# Editing a minibinder against UPF0145 protein BceJ2315_57450

The target is UPF0145 protein BceJ2315_57450 from Burkholderia cenocepacia, or possibly one domain of it.

Target sequence: MTESNRSLDDLSPARVTTAFDLPGHTTVRSLGVAQGIVVRSRSIVGSFGASLQTIFGGNITLYTSLCEKAREQAFDKMLAEACKLGANAIVAMRYDSTEIGSGVTEVICYGTAVQVAHAAGA

Starting binder: SHIPVSLEELDLITEEHVREVLRRKPPGESEESFLRRMSLAIGLLRGKGFSDDNVAFAMRRATEVIREFFNQ

Modelled complex:
């Protein structure tokens, strides 16, 4: 093996795709699945907001925005796992959201952690 | 018993709620006055099933967010 495994370019959101490949690149190694999972409870978020409303007044209902943050958090966890695997890209990325009863939502972000190189003549 | 919540979930919930209340802050309220009101509000979480450890964590996180806001 004359070509060493070089320290990867930083894995970044720009190198994450829902497609099975990254345009202009060739997958040189598949490193397994990377995933991030976050759980949100409507009752926990609602209870927190209600406590703040009691003292500060107003309508403090942040469930929707916190679900958007949960997606960002799951994505970041997936990136961290892929980085530990040595990836410089993630392909076939997916989000999945499932209500697991009692007003609790599970958000998962997952994809295939890979090492890519620029494709010759791409 | 107490509601289950991870510290990671509580961290995000606390930060976003505190930032929302800070956006609505009356002009001229001091950091100290705002912290006192936040302490009262977070203390009410005990009546909603949050553990003492969760309440303490939320207060520490809220304090950090508030201090950052006033020091910008």
């Amino acid at each position: 093996m004359t070509e060493s495994n070089r320290s990867l370019d930083d894995l970044s959101p720009a190198r994450v795709t829902t497609a099975f490949d990254l345009p202009g690149h060739t997958t040189v190694r598949s490193l397994g699945v990377a995933q991030g999972i976050v759980v949100r409870s409507r009752s926990i978020v609602g209870s927190f907001g209600a406590s703040l409303q009691t003292i500060f007044g107003g309508n403090i209902t942040l469930y929707t925005s916190l679900c958007e943050k949960a997606r960002e958090q799951a994505f970041d966890k997936m990136l961290a796992e892929a980085c530990k695997l040595g990836a410089n890209a993630i392909v076939a990325m997916r989000y999945d959201s499932t209500e697991i009863g009692s007003g609790v939502t599970e958000v998962i972000c997952y994809g295939t952690a890979v090492q890519v190189a620029h494709a010759a003549g791409a | 018993s107490h509601i289950p919540v991870s510290l990671e979930e509580l961290d995000l919930i606390t930060e976003e709620h505190v930032r929302e209340v800070l956006r609505r802050k009356p002009p001229g309220e001091s950091e100290e006055s705002f912290l006192r009101r936040m302490s009262l509000a977070i203390g009410l979480l005990r009546g909603k099933g949050f553990s003492d450890d969760n309440v303490a964590f939320a207060m520490r996180r809220a304090t950090e967010v508030i201090r950052e806001f006033f020091n910008q």

All structures and changes in binding described here are predicted, not measured.

## Step 1: R37->W, M38->I, L40->S, K48->M

Q: A colleague expects these binder edits to weaken binding relative to the reference, the best design so far (here, the starting binder). Is that so?

A: Yes, predicted binding is far poorer. In the reference, these helix 2 residues touch target I55 and F56 (R37, M38, L40) and target S47, A50 and S51 (K48). The variant has no reliable pose, so the cause is unclear.

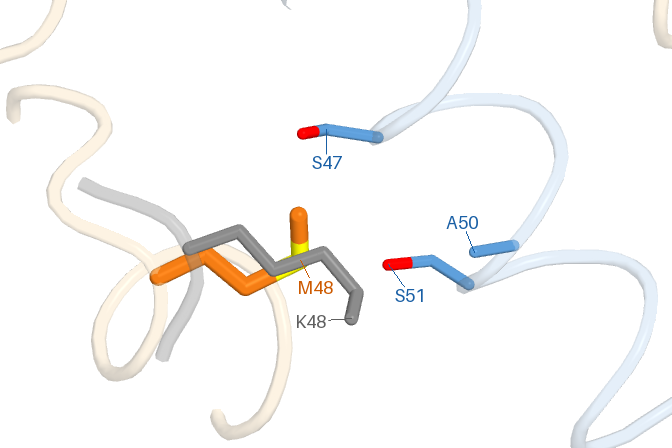
K48->M overlaid on the reference pose near target S47, A50 and S51, with the old side chain gray, the new one orange and target residues blue. Each close-up shows one of several predicted models, with close polar atoms joined by dashes; the text follows the consensus of the predictions, so the two can differ.

## Step 2: H17->Q, M38->A

Q: Does this pair improve or worsen predicted binding?

A: It worsens it greatly, and the variant cannot be placed with confidence. Binder H17, in helix 1, lies against target F48, L52 and L62, and binder M38 against target F56. Losing a ring and a long nonpolar chain may leave this hydrophobic surface poorly covered.

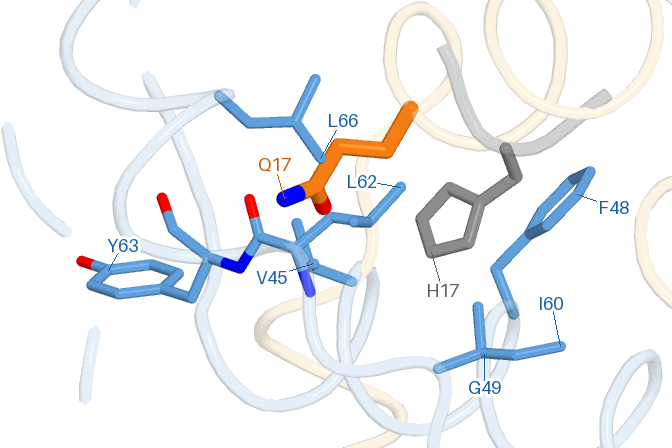
H17->Q overlaid on the reference pose near target F48, L62 and L66.

## Step 3: I13->V, M38->K

Q: How would you characterise the outcome?

A: Predicted binding is severely impaired, with no trustworthy pose. Binder I13, in helix 1, touches target V45 and F48. Valine only trims it, whereas lysine puts a charge where binder M38 meets target F56. The charge is the likelier problem, though neither edit is tested alone.

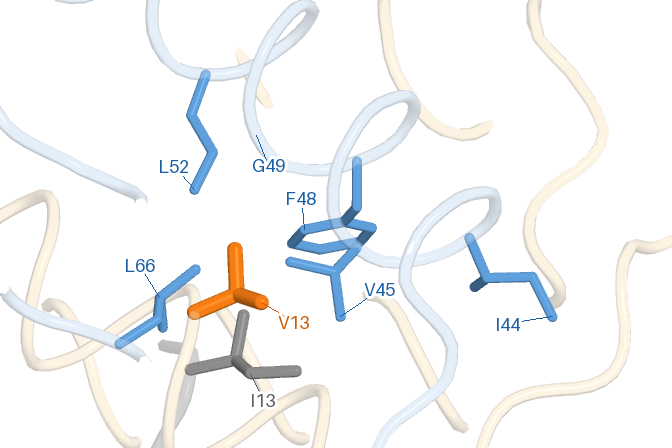
I13->V near target I44, V45 and F48.

## Step 4: L12->Q, F50->Y

Q: Would these edits be a setback?

A: No, they are a predicted advance, and the variant becomes the reference. In binder helix 1, L12 rests on target L66 and K69, while Q12 turns to target R40 and Q73, hydrogen bonding to R40. In a binder loop, F50 only touches target I44; Y50 hydrogen bonds to the I44 backbone and S47 and contacts F48. Both edits add polar partners, and either could account for the gain.

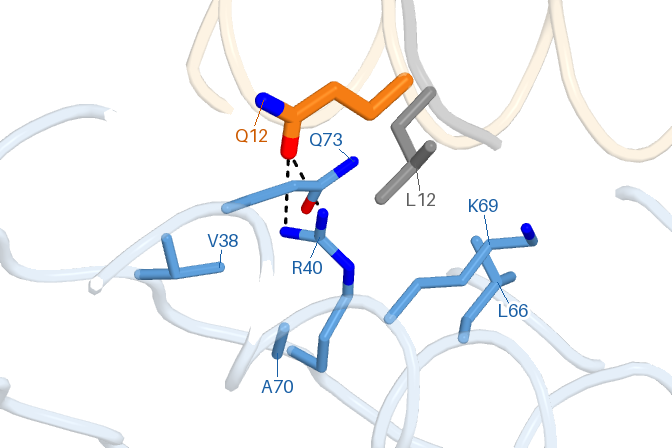
L12->Q near target R40, L66, K69 and Q73.

## Step 5: E8->W, Q12->D, I13->M, H17->L

Q: Is binding lost with these helix 1 edits?

A: Yes, it is predicted to decline sharply. Binder W8 gives up a salt bridge with target K77 and touches I37. Binder D12 takes over that bridge but leaves target R40 and Q73. Binder M13 leaves target F48 and reaches R40 and I44, while binder L17 swaps target L62 for L66. The helix seems to settle less favorably.

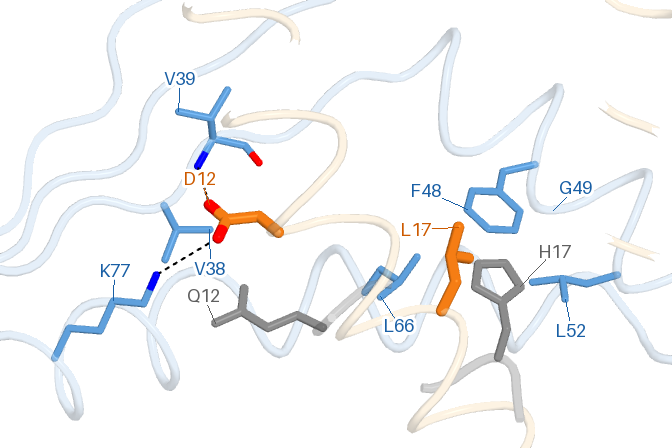
H17->L and Q12->D near target V39, F48, L52 and K77.

## Step 6: V5->I, I13->L, H17->I, Y50->F

Q: My colleague thinks this variant binds more poorly than the reference. Do you agree?

A: Yes, it is predicted to bind much more poorly. Binder loop residue 5 still touches target I44, but binder L13 loses target V45, and binder I17 trades target L62 for L66. Binder F50 lacks the hydroxyl and loses both hydrogen bonds. Conservative swaps can apparently add up to a poor fit.

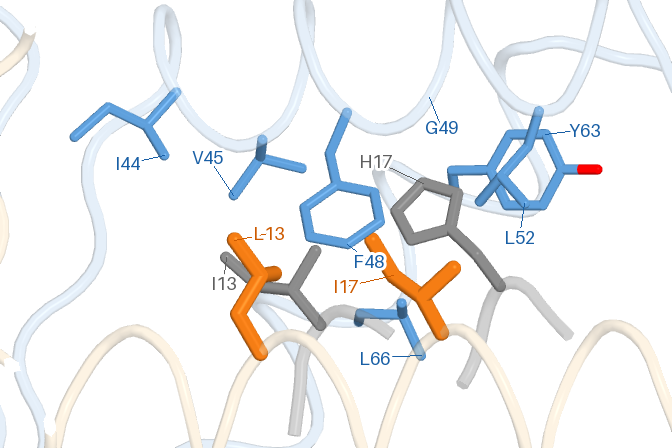
H17->I and I13->L near target V45, F48, L52 and L66.

## Step 7: P4->M, A58->Y

Q: Do these edits help or hurt?

A: They hurt predicted binding. Binder loop residue P4 grazes target I44, and M4 finds no lasting partner. In binder helix 3, Y58 turns a marginal contact with target F48 into a full one, but binder Y50 loses its bond to the target I44 backbone. The larger ring may disturb its neighbors.

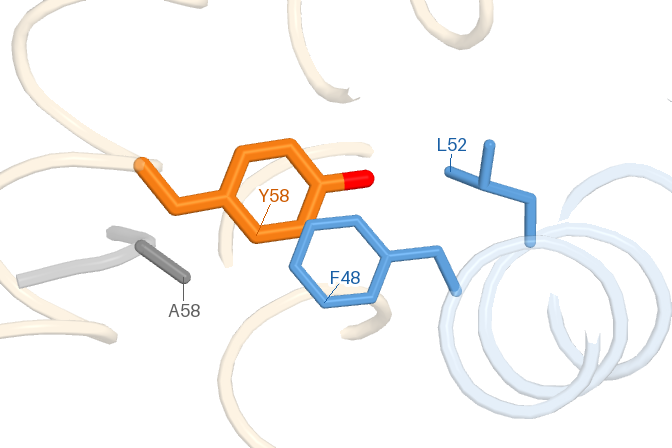
A58->Y near target F48 and L52.

## Step 8: Q12->N, H17->F, L44->Y, Y50->I

Q: What is the binding outcome here?

A: Binding is predicted to be impaired. Binder F17 adds target V45, G49, I60 and L66 to its neighbors, and binder Y44, in helix 2, keeps target S51, T54 and I55. However, binder N12 bonds to target Q73 instead of R40, and binder I50 only brushes target I44. The wider packing may not repay the lost hydrogen bonds.

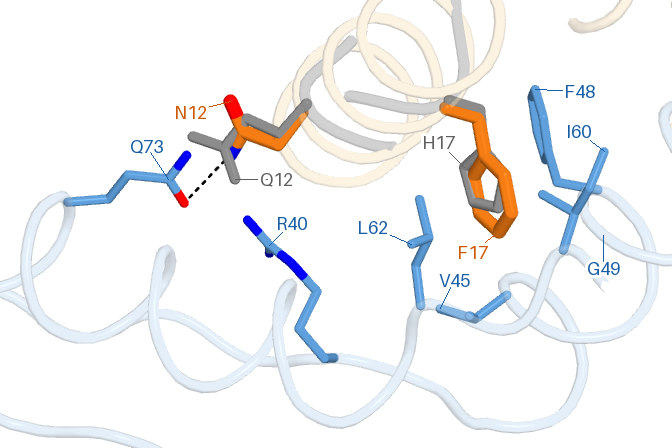
H17->F and Q12->N near target R40, F48, L62 and Q73.

## Step 9: Q12->L, R37->K, K48->R, Y50->F

Q: Is this a move backward for the binder?

A: Yes, modelled binding worsens. Binder K37 still meets target I55 and F56, and binder R48 adds a hydrogen bond to target S51. Positions 12 and 50 revert to their starting residues, losing the hydrogen bonds to target R40, I44 and S47. This fits the idea that those polar groups help.

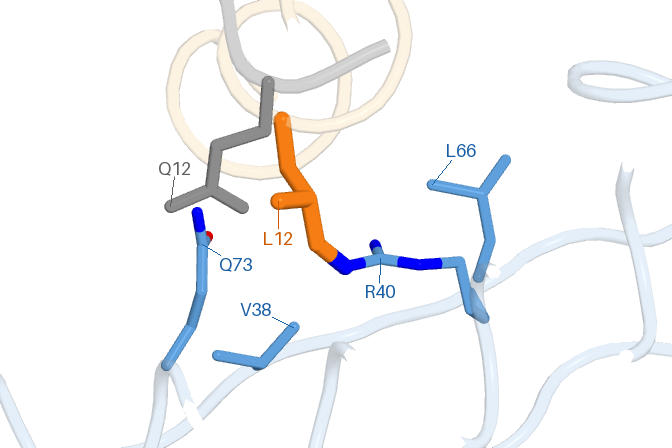
Q12->L near target V38, R40, L66 and Q73.

## Step 10: E9->Q, R37->Y

Q: Do these edits cost binding?

A: Yes, predicted binding declines. Binder E9, in helix 1, hydrogen bonds to the backbone of target S41; Q9 bonds to that of V39 instead. Binder Y37 keeps target I55 and F56. Removing an acid near target R40 may matter, but the contacts change little.

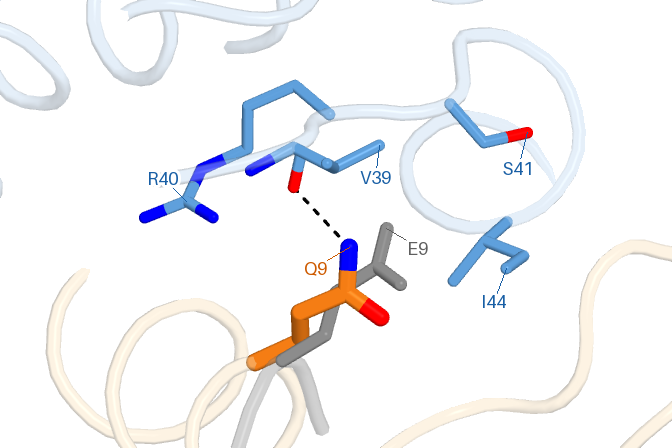
E9->Q near target V39, R40 and S41.

## Step 11: L40->A, K48->R

Q: Is my colleague correct to expect weaker binding from this pair?

A: No, predicted binding is comparable, and the reference stays. Binder A40 still reaches target I55, suggesting that leucine's bulk is dispensable there. Binder R48 keeps target S47 and A50 and hydrogen bonds to S51, while binder E9 loses its bond to target S41.

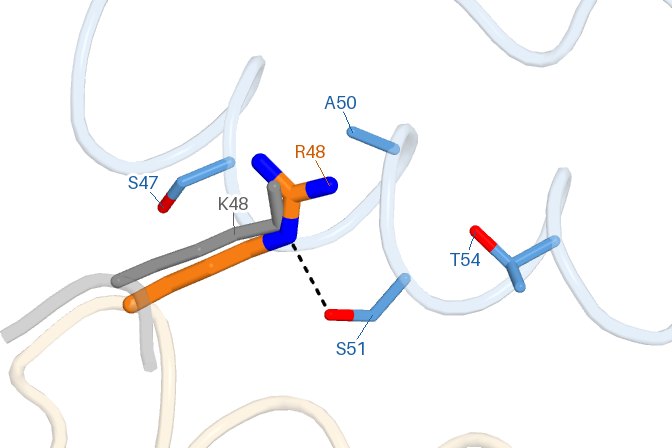
K48->R near target S47, A50 and S51.

## Step 12: E9->A, E16->K, H17->F, R37->Q

Q: Is binding better or worse with this set?

A: It is predicted to be far worse. Binder A9 touches target V39 but cannot keep the S41 bond. In binder helix 1, E16 lies against target L66 and K69; K16 leaves K69, perhaps repelled by its like charge. Binder F17 spreads over more of the target but loses L62, and binder Q37 keeps target I55 and F56.

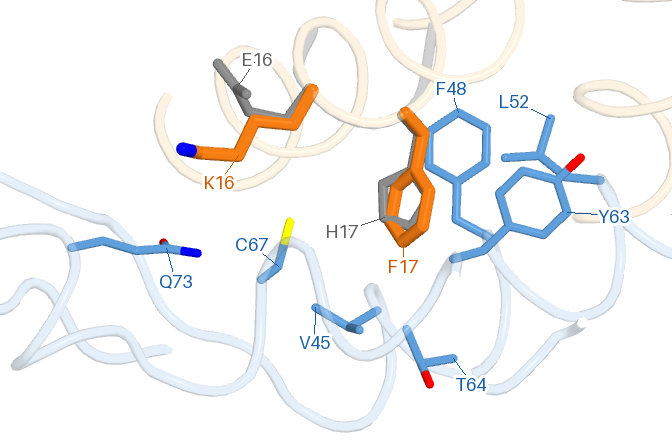
H17->F and E16->K near target F48, L52, Y63 and Q73, with the old binder overlaid on the new pose.

## Step 13: T14->I, F34->Y

Q: How does this variant fare?

A: Its predicted binding is weaker. Binder I14 (helix 1) still touches target F48, and binder Y34 (helix 2) still touches target F56. Nearby, binder A41 loses target F56, and binder L45 and K48 lose target S51, so the larger side chains may displace helix 2.

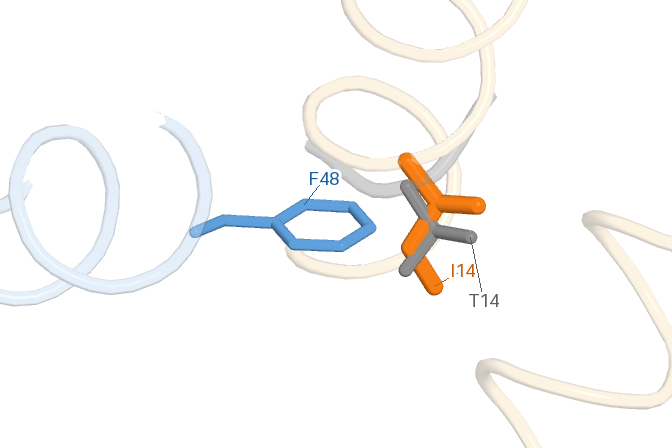
T14->I beside target F48.

## Step 14: S6->D, E9->D, I13->V, I42->V

Q: Would these edits set the binder back?

A: No, predicted binding improves, and this variant becomes the reference. Binder loop residue 6, previously without a stable partner, now touches target V39. Binder D9 keeps the target S41 bond, contacts V39 and forms a salt bridge with R40. Binder V13 adds target I44 and L66 to V45 and F48, and binder V42, in helix 2, newly reaches target F48.

Shorter side chains may let the binder sit closer, although no edit can be credited alone. The presence of I13->V here also points toward M38->K as the trouble in step 3.

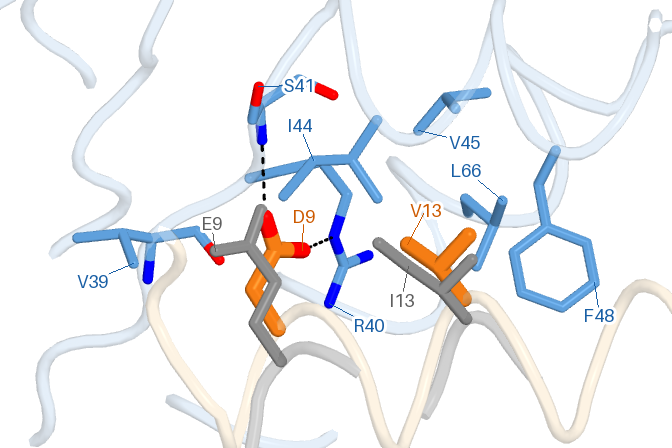
I13->V and E9->D near target R40, S41, V45 and F48.

## Step 15: Q12->D, A41->N, K48->T, A58->Y

Q: Does binding suffer with these edits?

A: Yes, it is predicted to fall steeply, and no dependable pose emerges. In the reference, binder Q12, K48 and A58 touch target Q73, S47 and F48, respectively. Binder A41, in helix 2, nestles among target L52, I55 and F56. A larger, polar asparagine probably suits that spot badly, though the other edits may contribute.

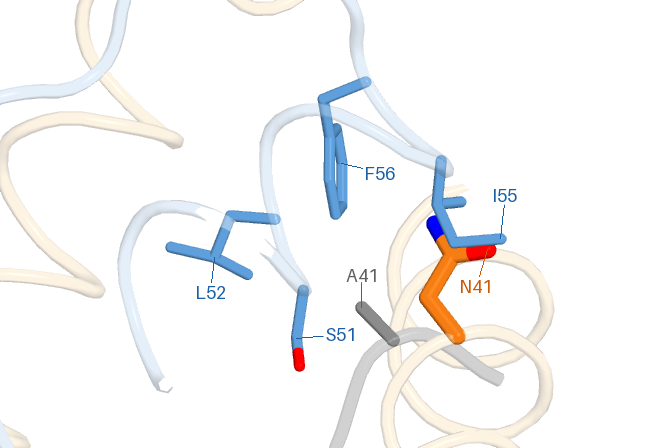
A41->N overlaid on the reference pose near target L52, I55 and F56.

## Step 16: V13->M, R37->W

Q: A colleague suspects this variant binds less well than the reference. What is your opinion?

A: The prediction agrees by a wide margin, and the pose is uncertain. Binder V13 fits among target I44, V45, F48 and L66, and binder R37 lies along target I55 and F56. Both replacements are bulkier and may crowd these sites. Each also appears in an earlier poor variant, though never alone.

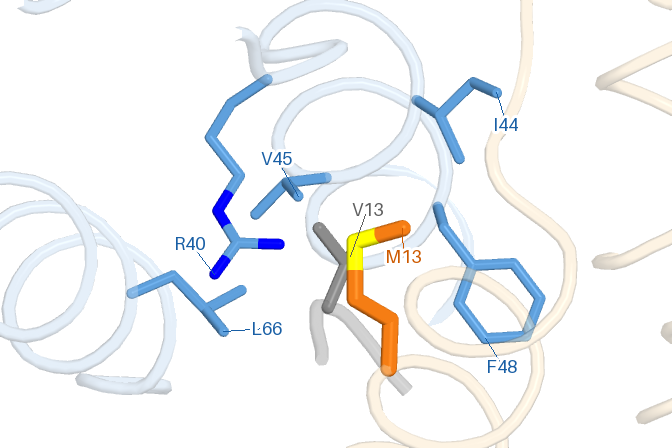
V13->M near target I44, V45, F48 and L66.

## Step 17: E20->R, V21->L

Q: Do these helix 1 edits strengthen or weaken binding?

A: They weaken it in the prediction. Binder residue 20 still touches target L62, and binder residue 21 still touches target L52 and F56. Elsewhere, binder Q12, H17 and R37 lose target Q73, V45 and I55, respectively, possibly because the added bulk shifts the binder.

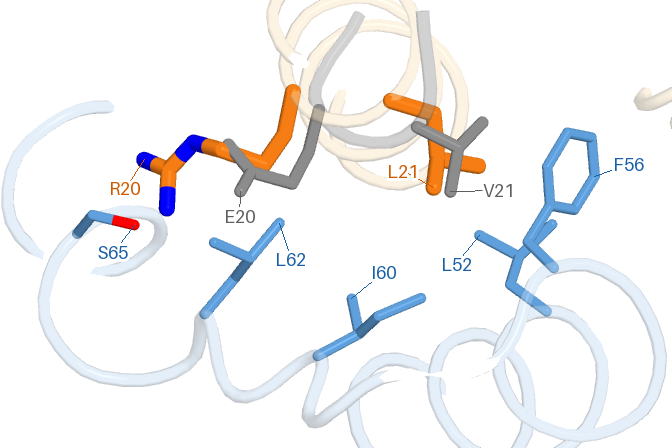
V21->L and E20->R near target L52, F56 and L62.

## Step 18: D6->A, D9->K, R24->K, R37->A

Q: How would you describe the effect on binding?

A: It is predicted to be heavily impaired, with no well-defined pose. Binder K9 replaces the salt bridge partner of target R40 with a like charge, a plausible cause. The other edits alter binder contacts with target V39 (D6), the N59 backbone (R24, in helix 1), and I55 and F56 (R37).

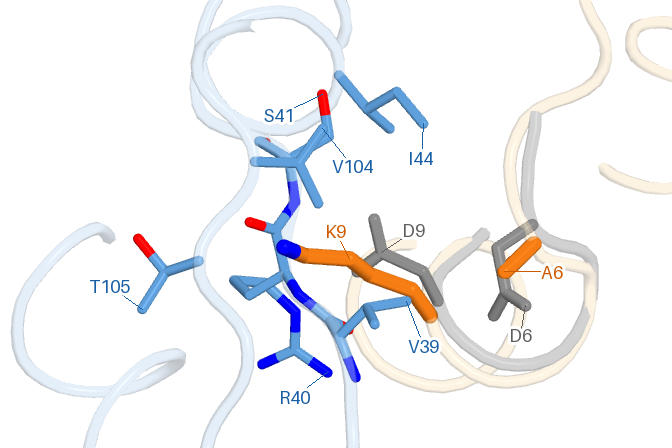
D9->K and D6->A overlaid on the reference pose near target V39, R40 and S41.

## What this target wants from a binder

The best design comes from step 14 and carries S6->D, E9->D, L12->Q, I13->V, I42->V and F50->Y. It has a confidently modelled interface and is predicted to bind far better than the starting binder.

Final binder: SHIPVDLEDLDQVTEEHVREVLRRKPPGESEESFLRRMSLAVGLLRGKGYSDDNVAFAMRRATEVIREFFNQ

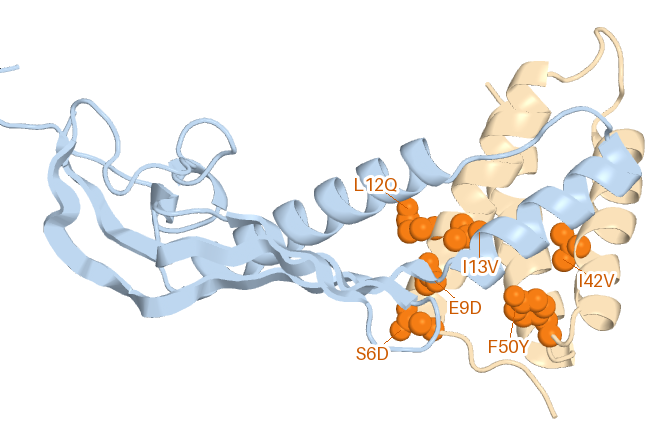
The final complex, with the target pale blue, the binder pale orange and side chains that differ from the start as orange spheres.

The predictions favor close, mostly nonpolar packing over target I44, V45, F48, L52, I55 and F56. Binder L10, V13, T14, H17, V42, L45 and A58 surround target F48, while binder V21, F34, R37, M38, A41 and L44 cover the stretch from target L52 to F56. Compact side chains seem best at binder positions 13, 21, 41 and 58. Every variant replacing binder H17, R37 or M38 fares worse, although always with other edits present.

Around this core, the predictions favor polar partners: binder D9 for target R40 and S41, binder E8 for target K77, binder Q12 beside target Q73, and a tyrosine at binder position 50 to hydrogen bond with target S47. Binder positions 40 and 48 tolerate alanine and arginine together.

The predictions argue against adding bulk to the core, putting charge or polarity at binder positions 38 and 41, and placing lysine opposite target R40 or K69. Since all edits come in groups, these preferences remain inferences.